User: The target is the UPF0033 domain-containing protein from Carboxydothermus: MKVIKTIDLREYVCPMTYVILQAEIANLNSGDKIAAILAGKNTLADVTKSLKMDGHRVEKIEEEGEEIYKIIITVK
The starting antibody Fv, with heavy (HC) and light (LC) chains each numbered sequentially, is: VH: EVQLVESGGGLVQPGGSLRLSCAASGFTFDDDYIHWVRKAPGKGLEWVARIFPSTGYTRYADSVKGRFTISADTSKNTAYLQMNSLRAEDTAVYYCSREDLELLGPITYWGQGTLVTVSS VL: DIQMTQSPSSLSASVGDRVTITCRASQDISNWLAWYQEKPGKAPKLLIYSADTLESGVPSRFSGSRSGTDFTLTISSLQPEDFATYYCQQDLNAPLTFGQGTKVEIK

Modelled complex:
């Protein structure tokens, strides 16, 4: 299944970053794929950990710029 | 099996150029950072450069910025370090290494290194 | 740039000794610190990542800890194969700086 939405979360820091992502995911169906753009390794690690704890799958992580990461998520 | 094999080291005069190669196998080359790290005689480890092969995004240490260029050819699973304007202080064993981005940071595999000697 | 100050630069120890090596980061790096072992003629080997997580296949006598910006590698009972040089490295962001190294020698 192709990514149905890409959201830019670079302006946020955790916990707000994950709160916003959760709200976006709540509008999606199981198996849907969403991409998130994150700034910094701390945010990347925190968001990735929270997604896994909530049962979502992190399919892929790419670096797209200086400390800019794109993650592909499959919704639980 | 993850493998990284460096080649291209040798003796070169100051101001000269040399191109190192890092042939990779046993992992998804496109999705991991590839680094160059060096160890000069009597000195510690020094990080030199990294590339994320699928996007081509690169970072360099200040000591080599403007002189060295890291690149990758994903069709050959090979990374390169083009070293120009070489100086005596660039003399070192150069290691190619892999960082698994899903582990979020550590260099997990190292090649055996290739020696570069910059001397008159 | 983040500086890593590693100490001691060298130490002499006997088989069975408890060995402690420290690194201090010049700024907060959270837990983004790795420890490597280097033996003569060999490539460096990852021992510990995320400050305290043991890499697969590394003996349990190795451990890592963090207190603020101070990081510690401990070898609980030194073995003959542990005589090597140890490096810390911050991996929060580039440039991915290393400590100066600690050479562990047999007494």
């Amino acid at each position: 299944m192709k990514v149905i939405k890409t959201i830019d979360l670079r302006e946020y820091v955790c916990p707000m970053t994950y709160v916003i992502l959760q709200a976006e995911i709540a509008n999606l169906n199981s198996g849907d794929k969403i991409a998130a753009i994150l700034a910094g390794k701390n945010t990347l690690a925190d968001v990735t950990k929270s997604l896994k704890m909530d049962g979502h799958r992190v399919e892929k992580i790419e670096e797209e710029g200086e400390e800019i990461y794109k993650i592909i998520i499959t919704v639980k | 099996e993850v493998q990284l094999v460096e080649s291209g080291g040798g003796l070169v005069q100051p101001g000269g150029s040399l191109r190192l190669s890092c042939a990779a196998s046993g992992f998804t080359f496109d999705d991991d950072y590839i680094h160059w790290v060096r160890k000069a005689p009597g000195k510690g480890l020094e990080w030199v450069a990294r590339i994320f092969p699928s996007t081509g995004y690169t970072r360099y240490a200040d000591s080599v910025k403007g002189r060295f260029t890291i690149s990758a050819d994903t069709s050959k699973n090979t990374a390169y370090l083009q070293m120009n304007s070489l100086r005596a202080e660039d003399t070192a064993v150069y290691y190619c290494s892999r960082e698994d981005l899903e582990l979020l940071g550590p260099i997990t595999y190292w090649g055996q290194g290739t020696l570069v000697t910059v001397s008159s | 740039d983040i500086q890593m100050t590693q100490s001691p630069s060298s130490l002499s120890a006997s088989v069975g000794d408890r060995v402690t090596i420290t690194c201090r980061a010049s700024q907060d790096i959270s837990n983004w610190l790795a420890w490597y072992q280097e033996k003569p003629g060999k490539a460096p080997k990852l021992l510990i990542y995320s400050a305290d997580t043991l890499e697969s296949g590394v003996p349990s006598r190795f451990s890592g800890s963090r207190s603020g910006t101070d990081f510690t590698l401990t070898i609980s009972s030194l073995q003959p194969e542990d005589f090597a040089t140890y490096y810390c490295q911050q991996d929060l962001n580039a440039p991915l700086t290393f400590g100066q190294g600690t050479k562990v020698e047999i007494k």
Nothing here rests on measured binding; all structures and outcomes are predicted.

After HC R50K/Y57W, does the binder attach better than before?

Reply: No, it is predicted to attach less well. In the parent sequence, these CDR-H2 residues hold an acidic stretch of the target: R50 forms salt bridges with E63 and E67, while Y57 lies against E63, G65 and E66 and hydrogen-bonds to the E66 backbone. The mutant has no reliable pose, and neither mutation can be blamed alone.

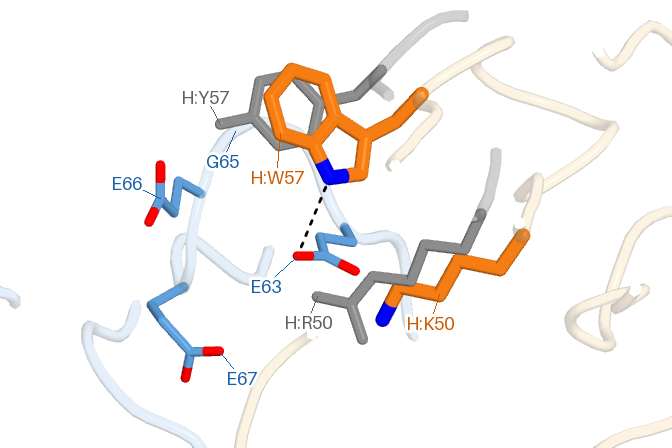
HC R50K/Y57W near target E63, G65, E66 and E67, with old side chains gray, new ones orange and target residues blue. Each close-up shows one of several predicted models, with close polar atoms joined by dashes; some don't hold up in repeat predictions, and the text doesn't count them.

User: How does HC D31Y compare with the parent sequence in affinity?

Reply: The predictions match closely. This CDR-H1 position trades a salt bridge with target K60 for a hydrogen bond to it and packing against K60 and E62, apparently an even exchange. D31 stays.

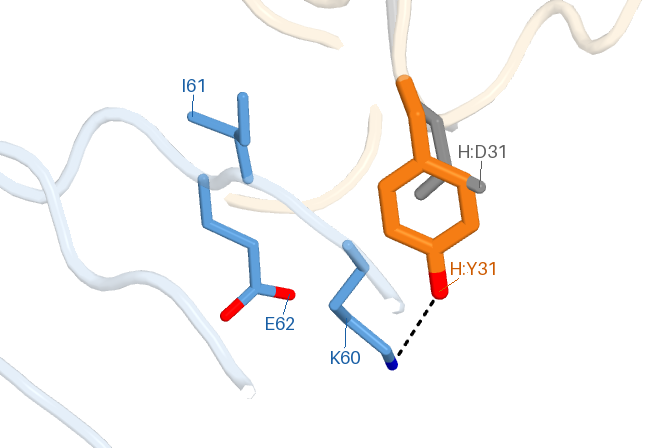
HC D31Y near target K60, I61 and E62.

User: Would HC L104M bind better or worse?

Reply: Neither; it is modelled as about the same. In CDR-H3, L104 rests on L44 and A45 of the target helix. Methionine, also flexible and hydrophobic, keeps those contacts and reaches T48 without evident benefit, so leucine remains.

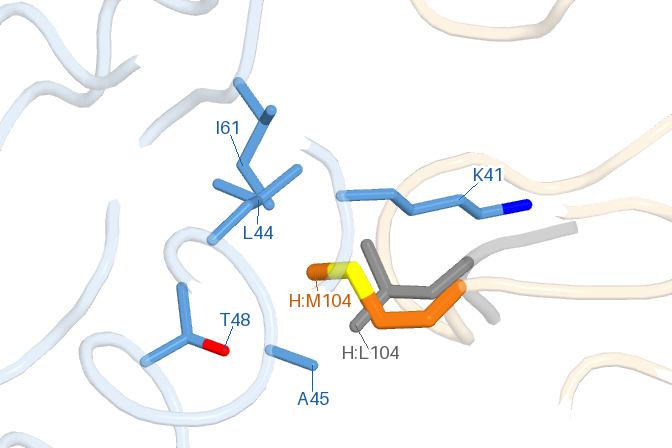
HC L104M near target L44, A45 and T48.

User: Does HC Y33A with LC L92R improve attachment?

Reply: No, predicted attachment is weaker. HC Y33, in CDR-H1, packs against target E63 and hydrogen-bonds to it, while LC L92, in CDR-L3, only grazes target K41, N42 and E67. Alanine removes the ring and hydroxyl, and arginine brings positive charge near K41. Either could hurt, but the mutant's placement is uncertain.

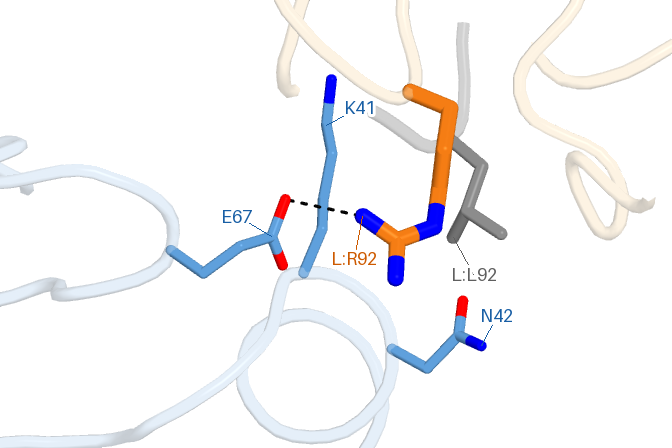
LC L92R near target K41, N42 and E67.

User: How does the affinity of HC Y57E compare?

Reply: It falls far short of the parent sequence in the predictions, with no dependable pose. Glutamate replaces the ring lying along target E63, G65 and E66 with a negative charge, so lost packing and repulsion probably both contribute.

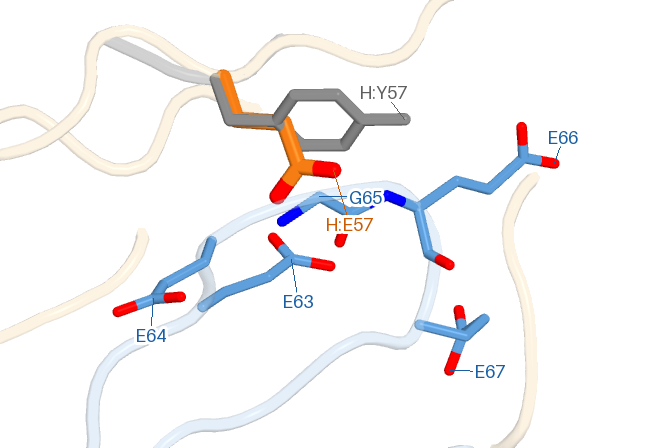
HC Y57E laid onto the earlier design's pose, near target E63, G65 and E66.

User: Is LC L92I better or worse?

Reply: Predicted binding is about the same. Isoleucine still brushes target K41 and N42, though no longer E67. A similarly sized side chain seems to change little at this edge, and L92 is retained.

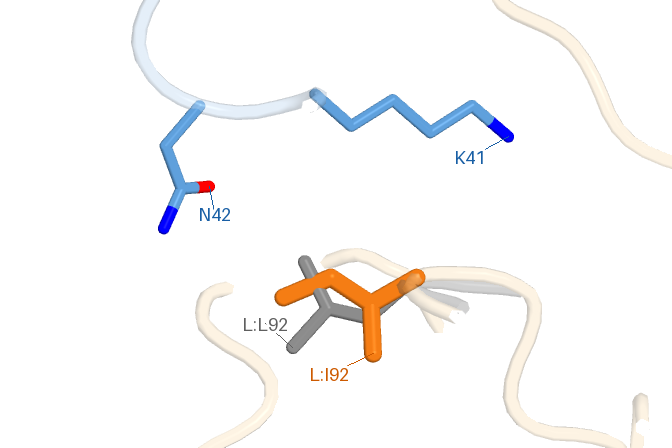
LC L92I near target K41 and N42.

User: Does HC Y57K/L101Y attach more firmly?

Reply: No, it is expected to attach far less well. Lysine might seem suited to the target's glutamates, but it removes the Y57 ring. Tyrosine meanwhile enlarges the CDR-H3 residue resting on target I61. No clear pose emerges, and the two effects cannot be separated.

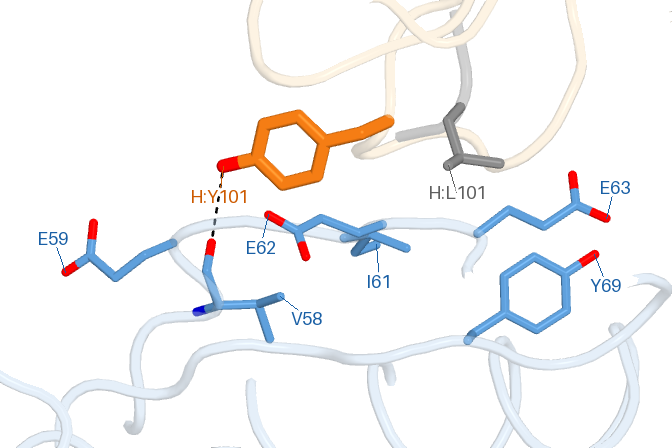
HC L101Y near target E59, I61 and Y69.

User: Where does HC R59H/L101W stand against the parent sequence?

Reply: Its computed affinity falls short. R59, in CDR-H2, packs against target E66 and forms a salt bridge with it, which a shorter, mostly neutral histidine is unlikely to preserve. Tryptophan may also crowd target I61. The mutant's position is unresolved, so both explanations are tentative.

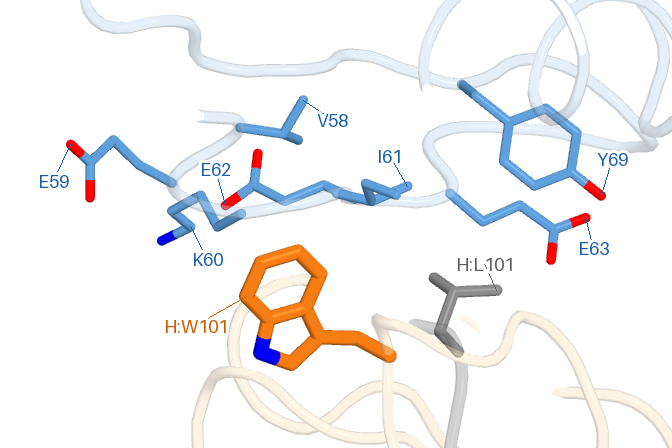
HC L101W near target I61, E63 and Y69.

User: Would HC D31W/F52T bind better or worse?

Reply: Worse, by prediction, and without a trustworthy pose. The mutations remove the D31 salt bridge to target K60 and the CDR-H2 ring that covers target E62 and E63. Since position 31 tolerates tyrosine, the short threonine is a suspect, but tryptophan is not cleared.

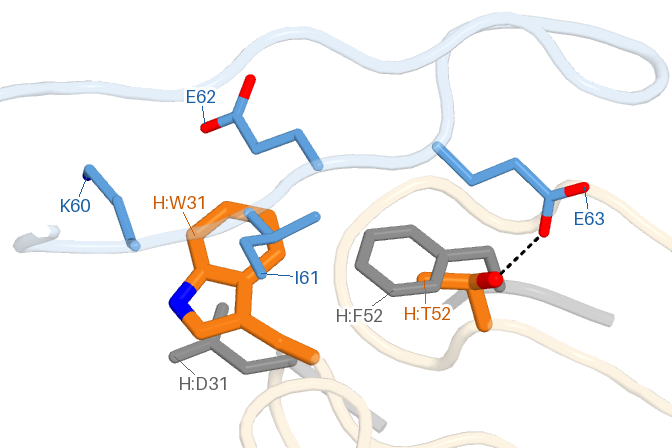
HC D31W/F52T near target K60, E62 and E63.

User: Does HC F52Q attach better than before?

Reply: Yes, it is predicted to attach better, and it becomes the parent sequence. Where phenylalanine packed against target E62 and E63, glutamine hydrogen-bonds to the backbone of I61 and E63. Its amide appears to suit the strand's exposed polar groups. Nearby, HC T55 exchanges its bond to the E63 backbone for packing on E62, HC R59 gains a salt bridge to E67, and HC Y57 stops packing on E66.

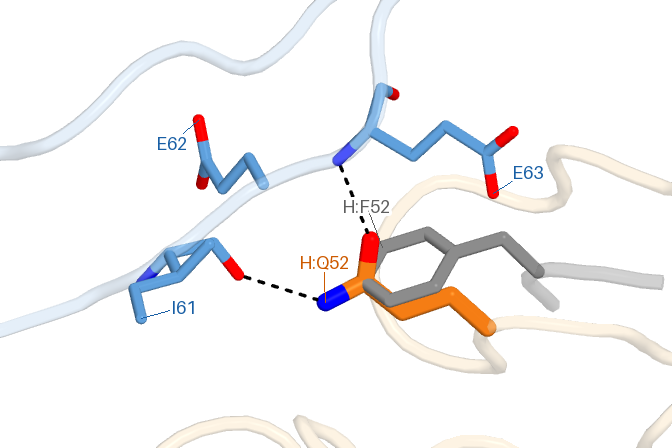
HC F52Q near target I61, E62 and E63.

User: How does HC L104W compare in affinity?

Reply: It falls short in the modelling and is set aside. Tryptophan keeps target L44 and reaches T48 and I61, but leaves A45. HC R59 and LC N93 both lose contact with target E67, suggesting that the bulky ring disturbs the wider fit.

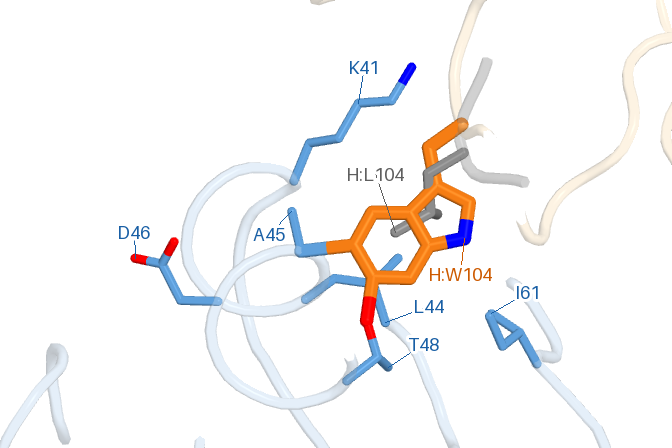
HC L104W near target L44, A45, T48 and I61.

User: Is HC Y57F/L104Y better or worse?

Reply: It is predicted to be worse, and the binder shifts. F57 leaves the tyrosine's contacts for target R10, I37, E64 and I68, while Y104 abandons the helix for I72. The salt bridge from HC E99 to target K41 also disappears. Bulk at 104 may again be responsible, though this pair cannot establish that.

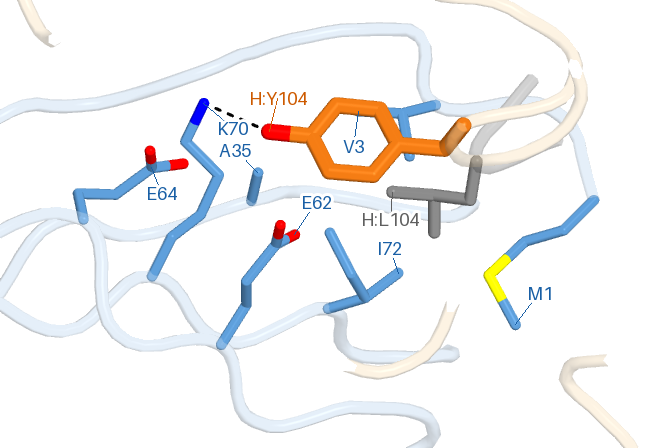
HC L104Y near target E62, K70 and I72, with the old binder laid onto the new pose.

User: Does HC E102Q strengthen attachment?

Reply: Yes, in the predictions, so it joins the parent sequence. This CDR-H3 glutamate only skims target K52, E59 and I61, whereas glutamine hydrogen-bonds to the backbone of V58 and E59. The likely advantage is a hydrogen-bond donor of similar length without a negative charge beside E59.

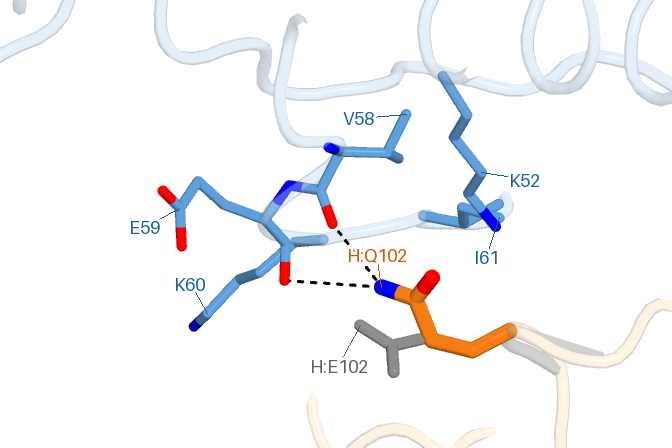
HC E102Q near target V58, E59 and I61.

User: How does HC D30K/Y57F compare?

Reply: It outperforms the parent sequence in predicted affinity, and both mutations carry forward. F57 keeps target E63 and G65, packs on E66 instead of E64, and loses the bond to the E66 backbone. In CDR-H1, D30 has no steady contact, and K30 sits near the like-charged target K60. These contacts do not explain the gain, but the tyrosine hydroxyl is evidently dispensable here.

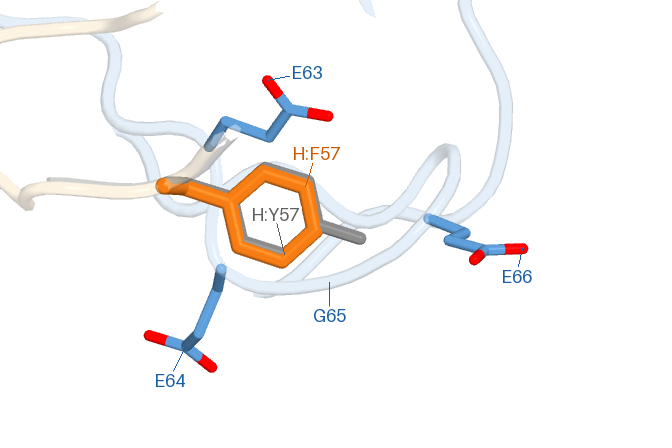
HC Y57F near target E63, G65 and E66.

User: Would LC L92F bind better or worse?

Reply: Far worse, according to the prediction, with no convincing pose. Leucine makes only glancing contact with target K41, N42 and E67, yet this spot may have room for isoleucine and not for a rigid ring.

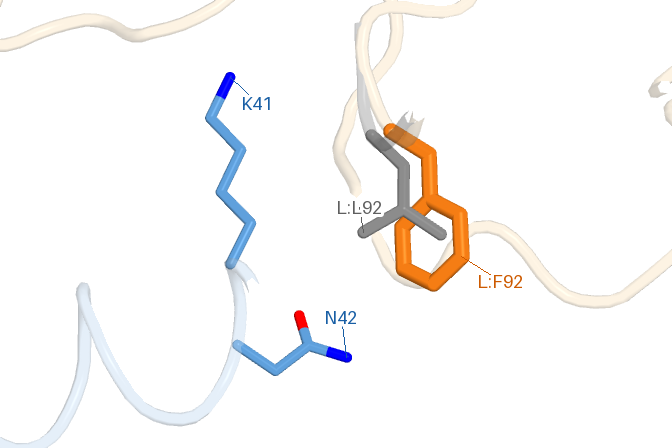
LC L92F laid onto the earlier design's pose, near target K41 and N42.

User: Does the binder attach better with HC Y33K?

Reply: No, modelled attachment is far weaker, and the pose is uncertain. Lysine could in principle pair with target E63, but charge apparently cannot replace tyrosine's combination of packing and hydrogen bonding there.

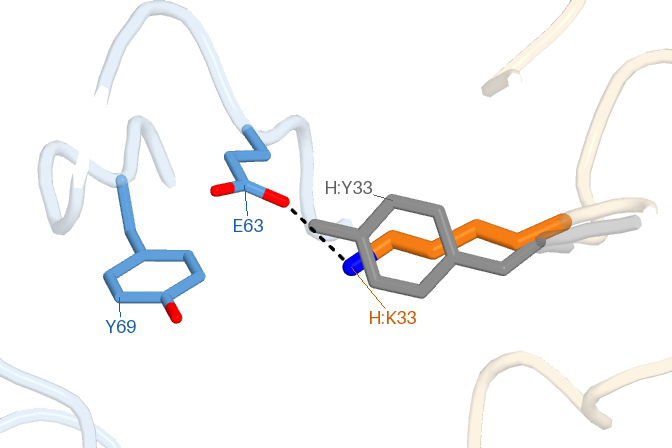
HC Y33K near target E63 and Y69.

User: How does HC Q52N/Q102I compare in affinity?

Reply: Its predicted affinity falls far short. The shorter N52 loses the bonds to the target I61 and E63 backbone. Q102, which in this parent sequence packs on I61 and bonds to its backbone, becomes an isoleucine that only packs against K60 and I61. HC T55 regains its E63 backbone bond and HC K30 leaves K60, but HC L101 loses I61. The lost glutamine bonds plausibly explain the drop, in unknown shares.

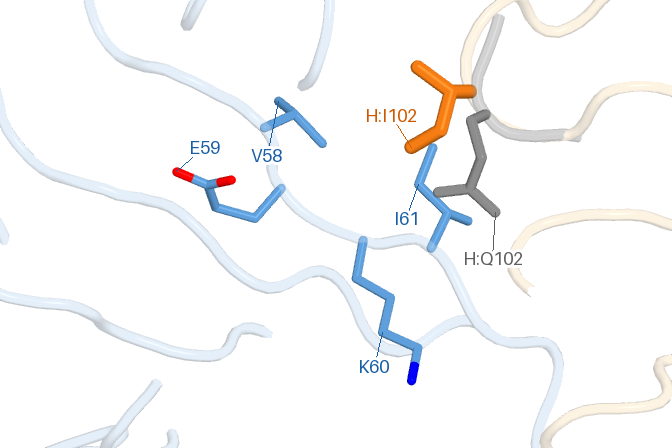
HC Q102I near target K60 and I61.

User: Is HC L101I/G105L better or worse?

Reply: Better in the predictions, and both mutations are kept. I101 only brushes target K41 and I61, where leucine packed on I61, and CDR-H3 position 105 makes no steady contact before or after. The LC A94 backbone gains a hydrogen bond to target E67. A change in loop shape might help, but neither mutation can take the credit alone.

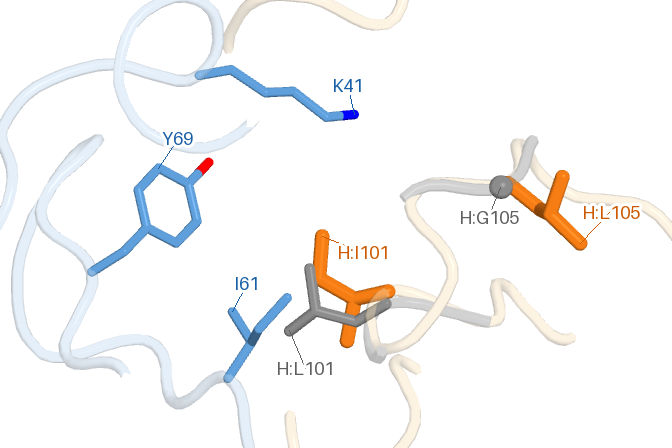
HC L101I/G105L near target K41, I61 and Y69.

User: Which design is best overall, and what does this target want?

Reply: The best carries HC D30K/F52Q/Y57F/L101I/E102Q/G105L. It is predicted to bind far better than the start, with a confidently modelled interface.

Its sequence is: VH: EVQLVESGGGLVQPGGSLRLSCAASGFTFKDDYIHWVRKAPGKGLEWVARIQPSTGFTRYADSVKGRFTISADTSKNTAYLQMNSLRAEDTAVYYCSREDIQLLLPITYWGQGTLVTVSS VL: DIQMTQSPSSLSASVGDRVTITCRASQDISNWLAWYQEKPGKAPKLLIYSADTLESGVPSRFSGSRSGTDFTLTISSLQPEDFATYYCQQDLNAPLTFGQGTKVEIK

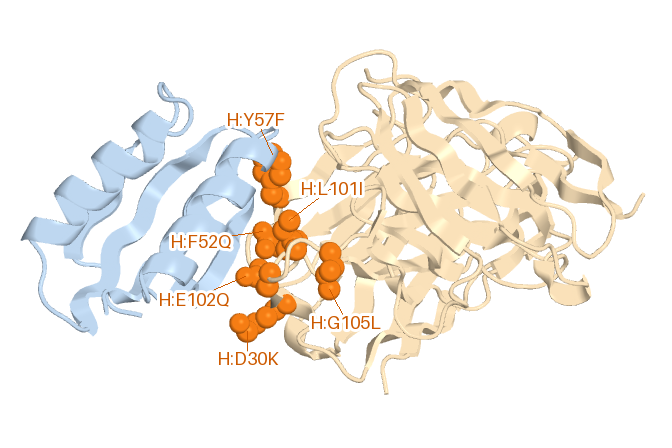
The final complex, with the target pale blue, the binder pale orange and side chains that differ from the start as orange spheres.

The predictions favor glutamines at HC 52 and 102, which reach the target strand's backbone, along with tyrosine at HC 33 against E63 and tyrosine or phenylalanine at HC 57 along E63 to E66. Throughout the improvements, HC R50 and R59 pair with the target's glutamates, while HC E99, LC W32 and LC D91 hold target K41, though none is tested alone.

They also favor moderately sized aliphatic residues: leucine or methionine at HC 104 against the helix, and leucine or isoleucine at HC 101 and LC 92. Every mutant with an aromatic at one of those positions fares worse, though some carry a second mutation. The predictions likewise argue against replacing the rings at HC 33 and 57 with charges, even positive ones facing this acidic surface.